# Mutations in an antibody Fv modelled against acyl carrier protein

Target, an acyl carrier protein from the Terrabacteria group: MSLNNYENPELTELRKIVAFALDIDEELVTNEADFVEDLDLDSLMALEVMVTLEKKYQIKLEEQEIKQINCLSNIYELVKTKQGQNAKAS

Starting Fv: VH: QVQLQQSGAEVKKPGESLKISCEASGYIFTKSVIGWVRQMPGKGLEWMGIILPASGLTRYSPPFQGQVTITADRSITTAYLEWSSLKASDTAMYYCARIEPRGGAWLYDPWGQGTLVTVSS VL: DIQMTQSPDSLAVSLGERATINCESSQTLFDSDENVNLLAWYQQKPGQPPKLLISWASTRESGVPDRFSGSGSGTSFTLTISSLQAEDVAVYYCQQALPVEATFGQGTRLEIK

A model of the two together, with the target as the first chain:
């Protein structure tokens, strides 16, 4: 069963990217799944997600922002924020 | 059984290049970290840096940044430490170690047997 | 950068006696999320690679004799060998074990008096 009858295409792509970086099925990466509690995320996995996001979205993530890599929704907001910052700096 | 097998001892001259290896077995290579540690003769352990084999991400201790290159080849589960131009001061024992996050800690276990690099005129 | 300082640099202890090695970090190593101290101890015997001895400041790794114990919290830690044996002659290193970057203490050489 799909996640929804319709989902934001940007969120759908992000889900695939995150699931790939975590090496898990996309279906486990629900919008609010807590990566630590629900998916057993550790600091190594968090770094792999960070690197993947930086490459895919051409953004720079700071060490303190790694703590925001705790669910798909928070990553989505983080990426949107960083993309807005890049647009202003150009 | 988790094992790290390092390449054999090297005797080199200043200015020569060198690439030493650390072959991992007994675990999923891409789900751990490999670290490199230098021990100069009679001295302590110096953290050189790490590689995350899944992504190729590296982090170096500042003294080693730009002085060595850490790489990994996932297809043969091997990490490498490389110098483009050796110096006499590179004479040391070099260890690789598997780093596995456990309960928040990044613990070095096991260690390779070490590769002695001797650089002299 | 977290600095790790061991004391003493070397010590000599008679067989069967207690050996005490201290380690101090420039920052707290207590992790409130895991409720543990991120400090490890390693033993390096002559001619051998280091071996992980103690994790989380006080947990003995498998196969480590009961005479080894770790204690301390925050910034100050101690490795104790309650009854020194001949095979305990080694250099002992503490390590701050936070994610990514590692720092080892300078090492403490333990010898038989």
């Amino acid at each position: 069963m799909s996640l929804n009858n319709y989902e934001n295409p940007e969120l759908t792509e992000l889900r695939k990217i995150v699931a790939f970086a975590l090496d898990i099925d996309e279906e486990l990466v629900t919008n609010e799944a807590d990566f630590v509690e629900d998916l057993d995320l550790d600091s190594l996995m968090a770094l792999e997600v960070m690197v993947t996001l930086e490459k895919k979205y051409q953004i720079k993530l700071e060490e303190q922002e790694i703590k925001q890599i705790n669910c798909l929704s928070n990553i989505y907001e983080l990426v949107k924020t960083k993309q807005g910052q890049n647009a202003k700096a150009s | 059984q988790v094992q790290l097998q390092q390449s054999g001892a090297e005797v080199k001259k200043p200015g020569e290049s060198l690439k030493i290896s650390c072959e991992a077995s007994g675990y999923i290579f891409t789900k751990s970290v490999i670290g490199w540690v230098r021990q100069m003769p009679g001295k302590g352990l110096e953290w050189m840096g790490i590689i995350l084999p899944a992504s190729g991400l590296t982090r170096y201790s500042p003294p080693f940044q730009g002085q060595v290159t850490i790489t990994a080849d996932r297809s043969i589960t091997t990490a490498y430490l490389e110098w483009s131009s050796l110096k006499a001061s590179d004479t040391a024992m070099y260890y690789c170690a598997r780093i596995e996050p456990r309960g928040g800690a990044w613990l070095y276990d096991p260690w390779g047997q070490g590769t002695l690099v001797t650089v002299s005129s | 950068d977290i600095q790790m300082t061991q004391s003493p640099d070397s010590l000599a202890v008679s067989l069967g006696e207690r050996a005490t090695i201290n380690c101090e970090s420039s920052q707290t190593l207590f992790d409130s999320d895991e409720n543990v101290n991120l400090l490890a101890w390693y033993q390096q015997k002559p001619g051998q690679p280091p071996k992980l001895l103690i994790s989380w400041a006080s947990t003995r790794e498998s196969g480590v004799p009961d005479r080894f114990s770790g204690s301390g919290s925050g910034t100050s830690f101690t490795l104790t060998i309650s009854s020194l044996q001949a095979e305990d002659v080694a250099v002992y290193y503490c390590q701050q074990a936070l994610p990514v970057e590692a720092t080892f203490g300078q090492g403490t050489r333990l010898e038989i008096k």

Numbering is sequential along each chain. Antibody residues are marked heavy or light, and all others belong to the target. Nothing was measured experimentally: all structures and outcomes were computed.

The starting site centred on a helical surface. Heavy Val33, Leu52, Leu57, Pro101 and Trp106 together covered the hydrophobic Leu44, Leu47 and Val51. Heavy Trp106 and light Pro99 met Ser43, heavy Ser55 hydrogen-bonded to Glu48, and heavy Lys31 formed a salt bridge with Asp23.

## Step 1: Tyrosine in place of heavy Leu52

Tyrosine at this CDR-H2 position was predicted to diminish binding. The leucine had rested against Leu44, Leu47 and Glu48, whereas the mutant could not be placed reliably. The ring may have been too large.

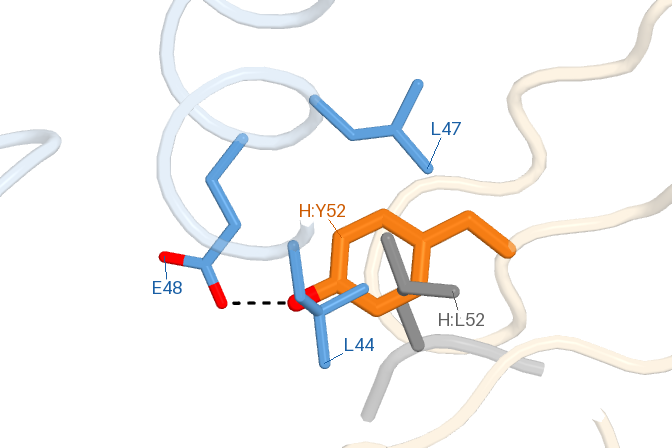
Tyrosine (orange) in place of heavy Leu52 (gray), with target Leu44, Leu47 and Glu48 (blue). These views use one predicted model apiece and draw its polar contacts as dashes; some don't hold up in repeat predictions, and the text doesn't count them.

## Step 2: Histidine in place of light Pro99

This CDR-L3 mutation gave a far better predicted binder, which became the baseline. Proline had lain against Ser43; histidine, whose side chain can donate hydrogen bonds, formed one with Glu63. The pose shifted, bringing heavy Leu52 onto Val51 and heavy Leu57 onto Thr52 and Lys55. The Asp23 salt bridge and some Leu44 packing were lost. The gain may have reflected both the new bond and the repositioning.

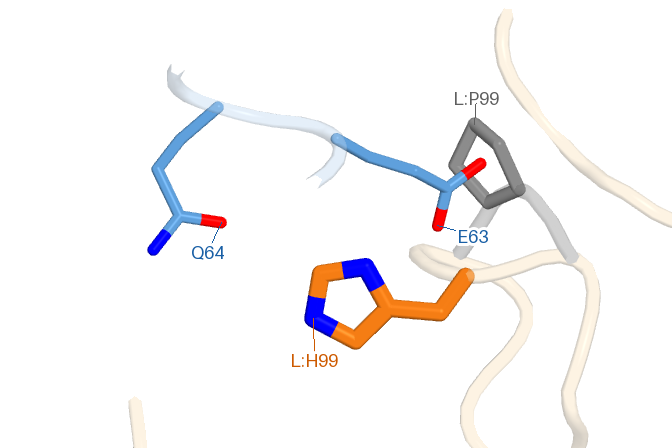
Histidine in place of light Pro99, with Glu63 and Gln64, the old binder overlaid on the new pose.

## Step 3: Glutamate in place of light Asp33

Lengthening this CDR-L1 acid left predicted binding essentially unchanged, and aspartate was kept. Neither residue held a steady target contact. Elsewhere, heavy Arg59 lost its hydrogen bond to the Leu61 backbone.

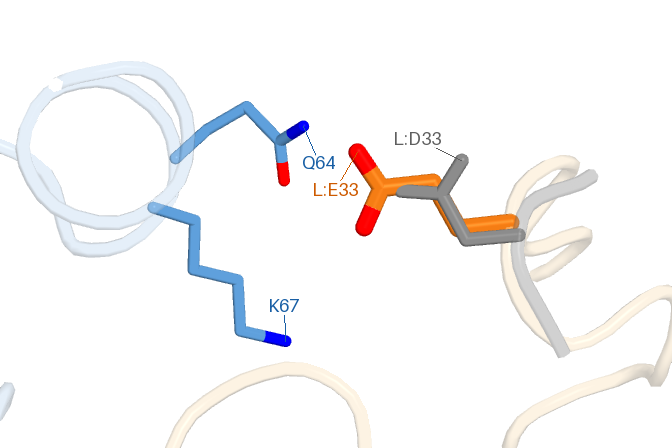
Glutamate in place of light Asp33, with Gln64 and Lys67.

## Step 4: Tryptophan in place of heavy Arg59

The tryptophan variant was inferior to the baseline by the score. In CDR-H2, arginine had formed a salt bridge with Glu54 and bonded to the Leu61 backbone. Tryptophan instead lay against Leu47, Met50 and Val51, where its rigid bulk perhaps fitted poorly.

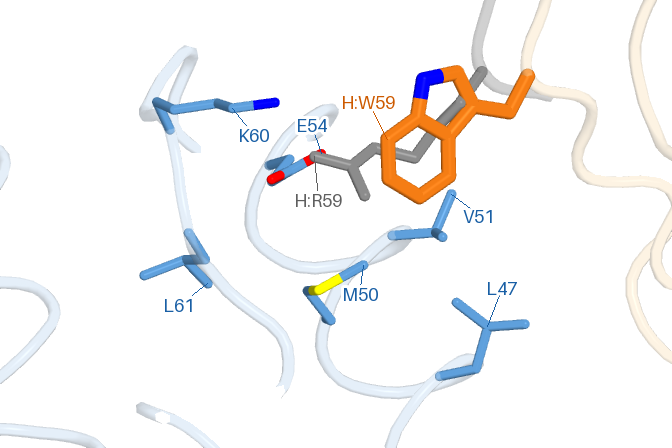
Tryptophan in place of heavy Arg59, with Leu47, Met50, Val51, Glu54 and Leu61.

## Step 5: Histidine in place of heavy Leu52, tryptophan in place of light Asp33

Together these mutations were expected to hurt greatly. The leucine had covered Leu47, Glu48 and Val51, while the aspartate had no lasting contact. No dependable pose emerged. Losing the leucine seemed the likelier cause, although the effects were not separated.

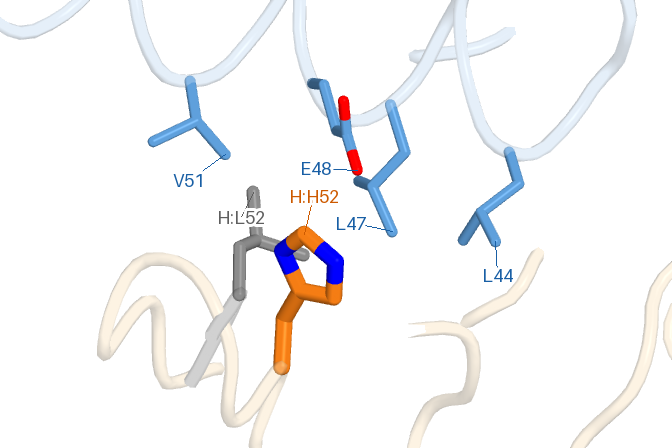
Histidine in place of heavy Leu52, with Leu44, Leu47, Glu48 and Val51.

## Step 6: Glycine in place of heavy Trp106

Removing this CDR-H3 side chain was predicted to diminish binding sharply. Tryptophan had packed against Ser43 and Leu47 and hydrogen-bonded to Glu63; glycine kept no stable contact. New light-chain contacts with Met50 and Lys60 apparently could not replace the ring.

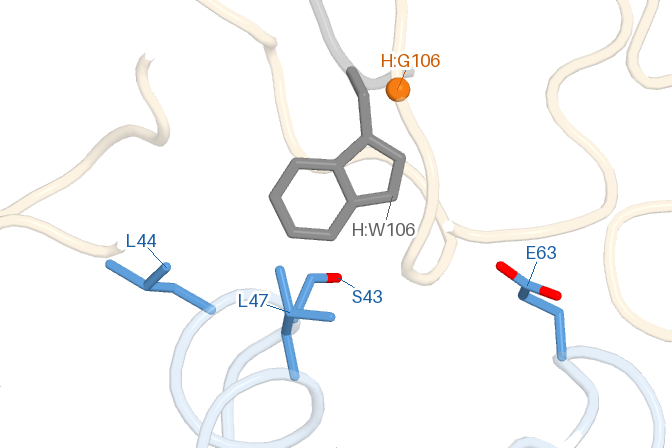
Glycine in place of heavy Trp106, with Ser43, Leu44, Leu47 and Glu63.

## Step 7: Glycines in place of heavy Leu52 and Thr58

A poorer predicted binder resulted. The leucine's packing dwindled to a glancing contact with Glu48, and the threonine's faint contacts with Val51 and Lys55 disappeared. Although heavy Ile50 reached Leu47 and heavy Ala54 reached Glu48, the glycines may have left CDR-H2 underpacked or too flexible.

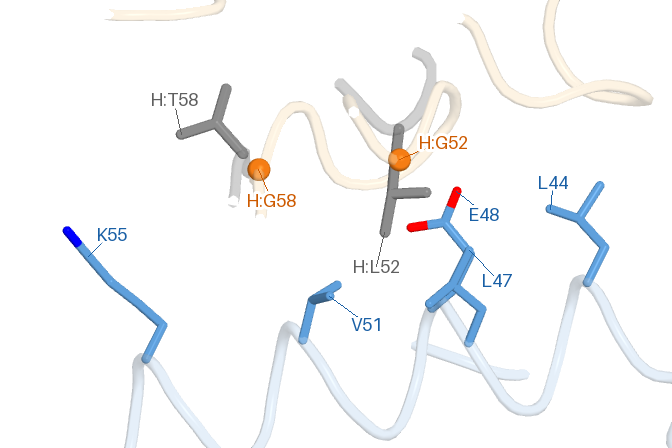
Glycines in place of heavy Leu52 and Thr58, with target Leu47, Glu48, Val51 and Lys55.

## Step 8: Serine in place of light Asp33

Serine was expected neither to help nor to hurt, and was not retained. Like aspartate, it made no persistent target contact, suggesting that charge mattered little here.

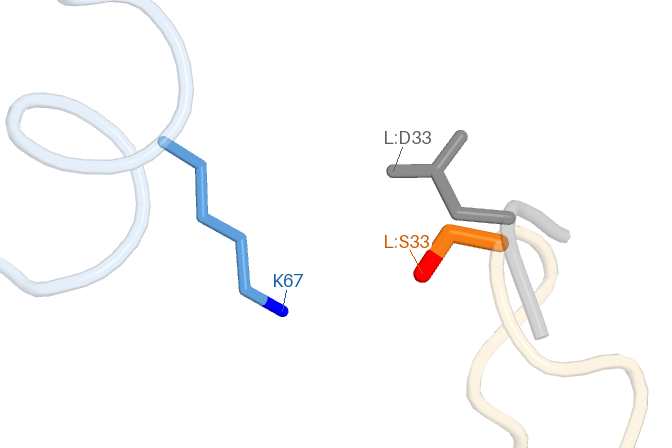
Serine in place of light Asp33, with Lys67.

## Step 9: Leucine in place of heavy Val33, tyrosine in place of heavy Trp106

By the score, this pair was far inferior. Leucine in CDR-H1 pressed against Leu44 and Leu47, which valine had only grazed. Tyrosine met Leu47 and Glu63 but lacked tryptophan's hydrogen bond and Ser43 contact, and heavy Pro101 also left Ser43. Crowding by leucine or the smaller ring could have been responsible.

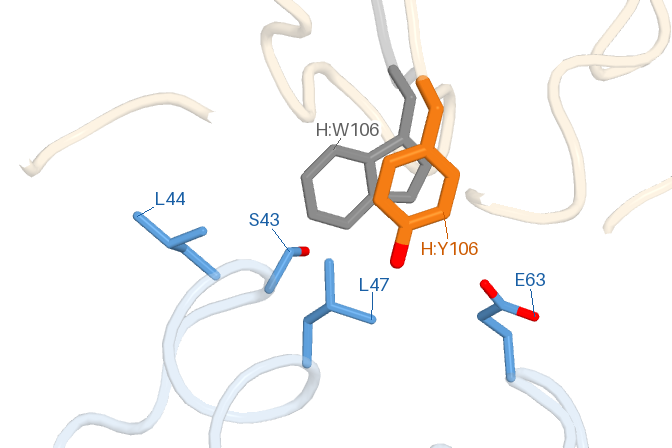
Tyrosine in place of heavy Trp106, with Ser43, Leu44, Leu47 and Glu63.

## Step 10: Leucine in place of heavy Arg59

Predicted binding stayed about level, and the baseline stood. Leucine exchanged arginine's bonds to Glu54 and Leu61 for packing against Val51. Those bonds thus appeared replaceable, pointing to size or shape as tryptophan's problem in step 4.

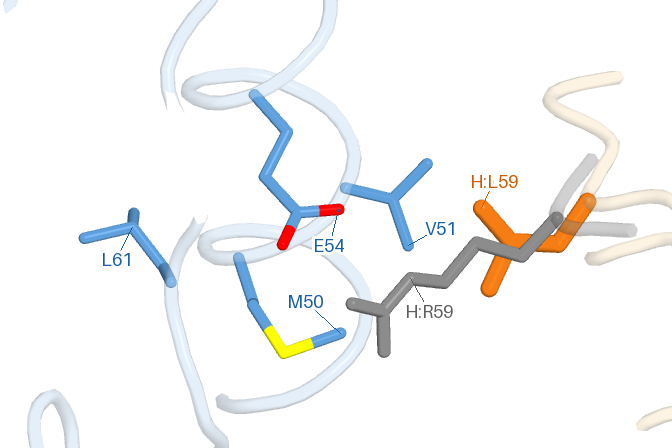
Leucine in place of heavy Arg59, with Met50, Val51, Glu54 and Leu61.

## Step 11: Aspartate in place of heavy Ser32

This CDR-H1 mutation was expected to hurt. Both residues merely brushed Leu44, so the contacts did not explain the result.

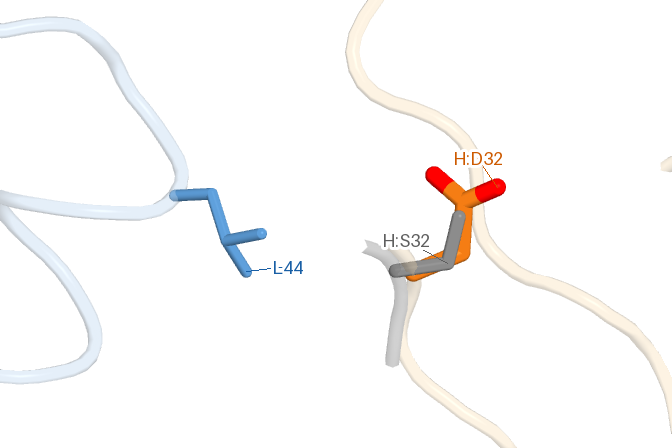
Aspartate in place of heavy Ser32, with Leu44.

## Step 12: Tryptophan in place of heavy Leu57

Tryptophan here made a poorer predicted binder. Leucine had spanned Val51, Thr52 and Lys55, whereas the ring settled on Met50 and Val51. Heavy Leu52 left Val51 and heavy Arg59 lost its polar bonds, suggesting that the added bulk disturbed its CDR-H2 neighbours.

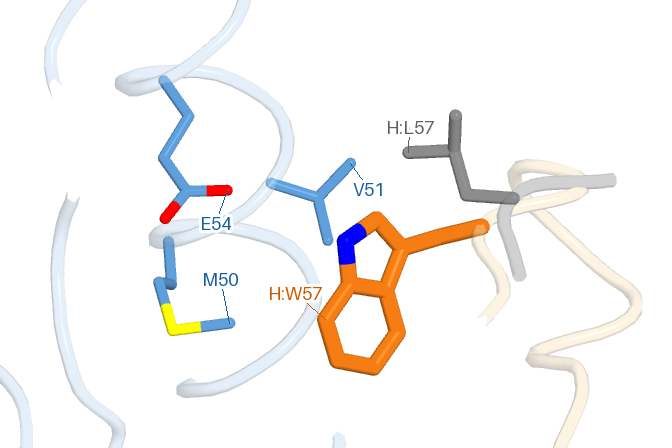
Tryptophan in place of heavy Leu57, with Met50, Val51 and Glu54, the old binder overlaid on the new pose.

## Step 13: Serine in place of heavy Thr58

Serine was superior by the score and entered the baseline. Threonine had only skimmed Val51 and Lys55; serine made a backbone hydrogen bond with Lys55, perhaps because losing a methyl group let CDR-H2 settle differently. The gain came although heavy Leu57 left Lys55 and heavy Trp106 lost its bond to Glu63.

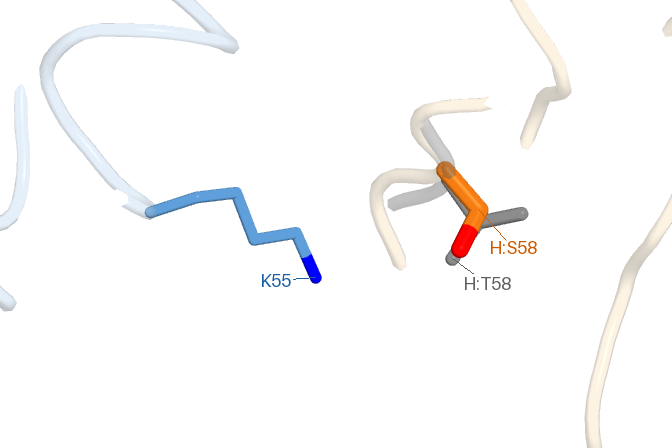
Serine in place of heavy Thr58, with target Lys55.

## Step 14: Isoleucines in place of heavy Ser32 and Trp106

The pair was predicted to diminish binding severely. Heavy position 32 lost its marginal Leu44 contact, and heavy position 106 kept Ser43 but released Leu47. CDR-H2 gained backbone bonds to Glu48, while heavy Pro101 left Ser43. Step 6 made the missing tryptophan a plausible cause, though either mutation could have contributed.

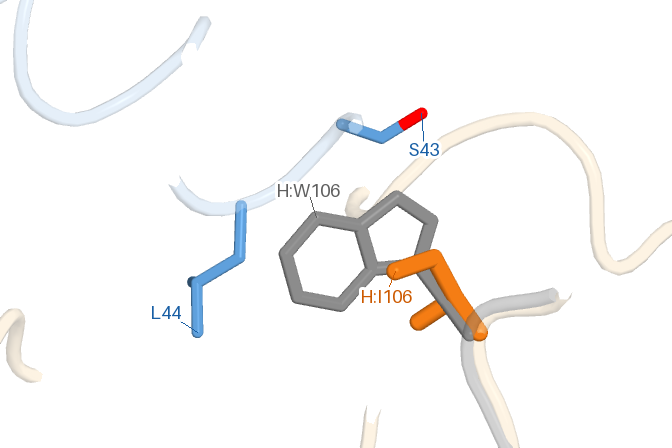
Isoleucine in place of heavy Trp106, with Ser43 and Leu44, the old binder overlaid on the new pose.

## Step 15: Methionine in place of heavy Lys31, leucine in place of heavy Val33

These CDR-H1 mutations yielded a far poorer predicted binder. Methionine, like lysine, scarcely reached Leu44, while leucine again packed more fully than valine against Leu44 and Leu47. The contacts offered no clear explanation. This leucine also featured in step 9 but was never tested alone.

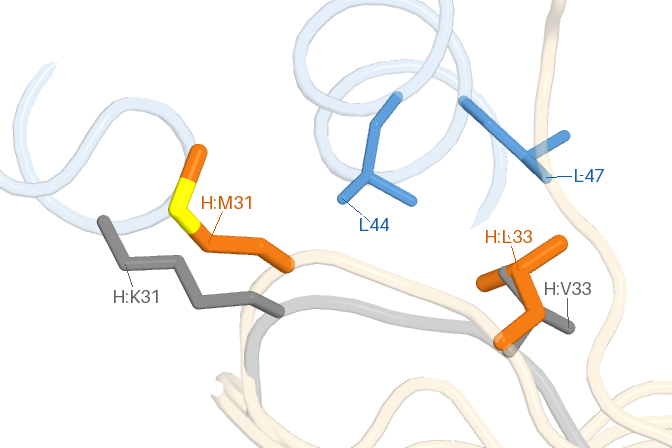
Methionine in place of heavy Lys31 and leucine in place of heavy Val33, with Leu44 and Leu47.

## Step 16: Lysine in place of heavy Ser55, aspartate in place of heavy Pro101

This combination was predicted to boost binding and became the baseline. Lysine gave up serine's hydrogen bond to Glu48 and lay against Phe20 and Ala21, presumably through its long aliphatic stem. In CDR-H3, aspartate preserved proline's packing against Ser43 and added a hydrogen bond to it. Light Leu98 gained a backbone bond with Lys67, and heavy Leu57 traded target Thr52 for target Lys55. Neither mutation could be credited separately.

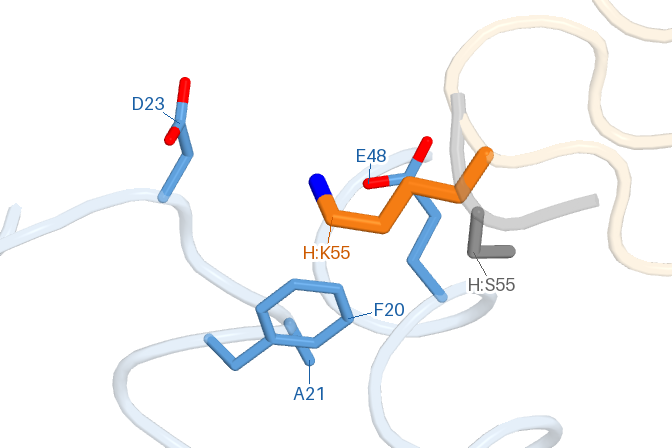
Lysine in place of heavy Ser55, with Phe20, Ala21, Asp23 and Glu48.

## The final design and what the predictions favored

Best design overall: VH: QVQLQQSGAEVKKPGESLKISCEASGYIFTKSVIGWVRQMPGKGLEWMGIILPAKGLSRYSPPFQGQVTITADRSITTAYLEWSSLKASDTAMYYCARIEDRGGAWLYDPWGQGTLVTVSS VL: DIQMTQSPDSLAVSLGERATINCESSQTLFDSDENVNLLAWYQQKPGQPPKLLISWASTRESGVPDRFSGSGSGTSFTLTISSLQAEDVAVYYCQQALHVEATFGQGTRLEIK

It carried light His99 and heavy Lys55, Ser58 and Asp101. Its interface was confidently modelled, and it was a far better predicted binder than the starting Fv.

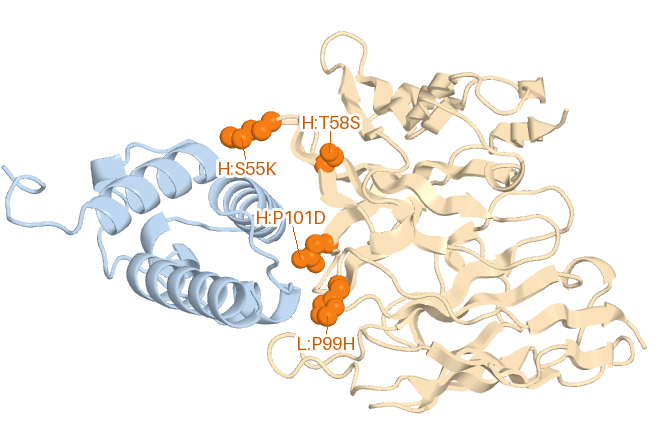
The final complex, with the target pale blue, the binder pale orange and the mutated side chains as orange spheres.

The predictions favored a hydrophobic centre with polar bonds around it. Leucines at heavy positions 52 and 57 suited the surface around Leu47 and Val51. Heavy position 106 favored tryptophan beside Ser43, as every variant lacking it fared far worse. Heavy position 59 accepted either arginine, which paired with Glu54, or leucine.

Around that centre, the predictions favored histidine at light position 99, which finally packed against Glu63 while light Val100 and Glu101 made backbone hydrogen bonds with that residue. They also favored a small serine at heavy position 58 and, as a pair, heavy Lys55 against Phe20 and Ala21 with heavy Asp101 bonded to Ser43.

They disfavored aromatic replacements at heavy positions 52, 57 and 59, paired glycines in CDR-H2, aspartate at heavy position 32 and, less certainly, leucine at heavy position 33. Extra hydrophobic bulk alone was not expected to help.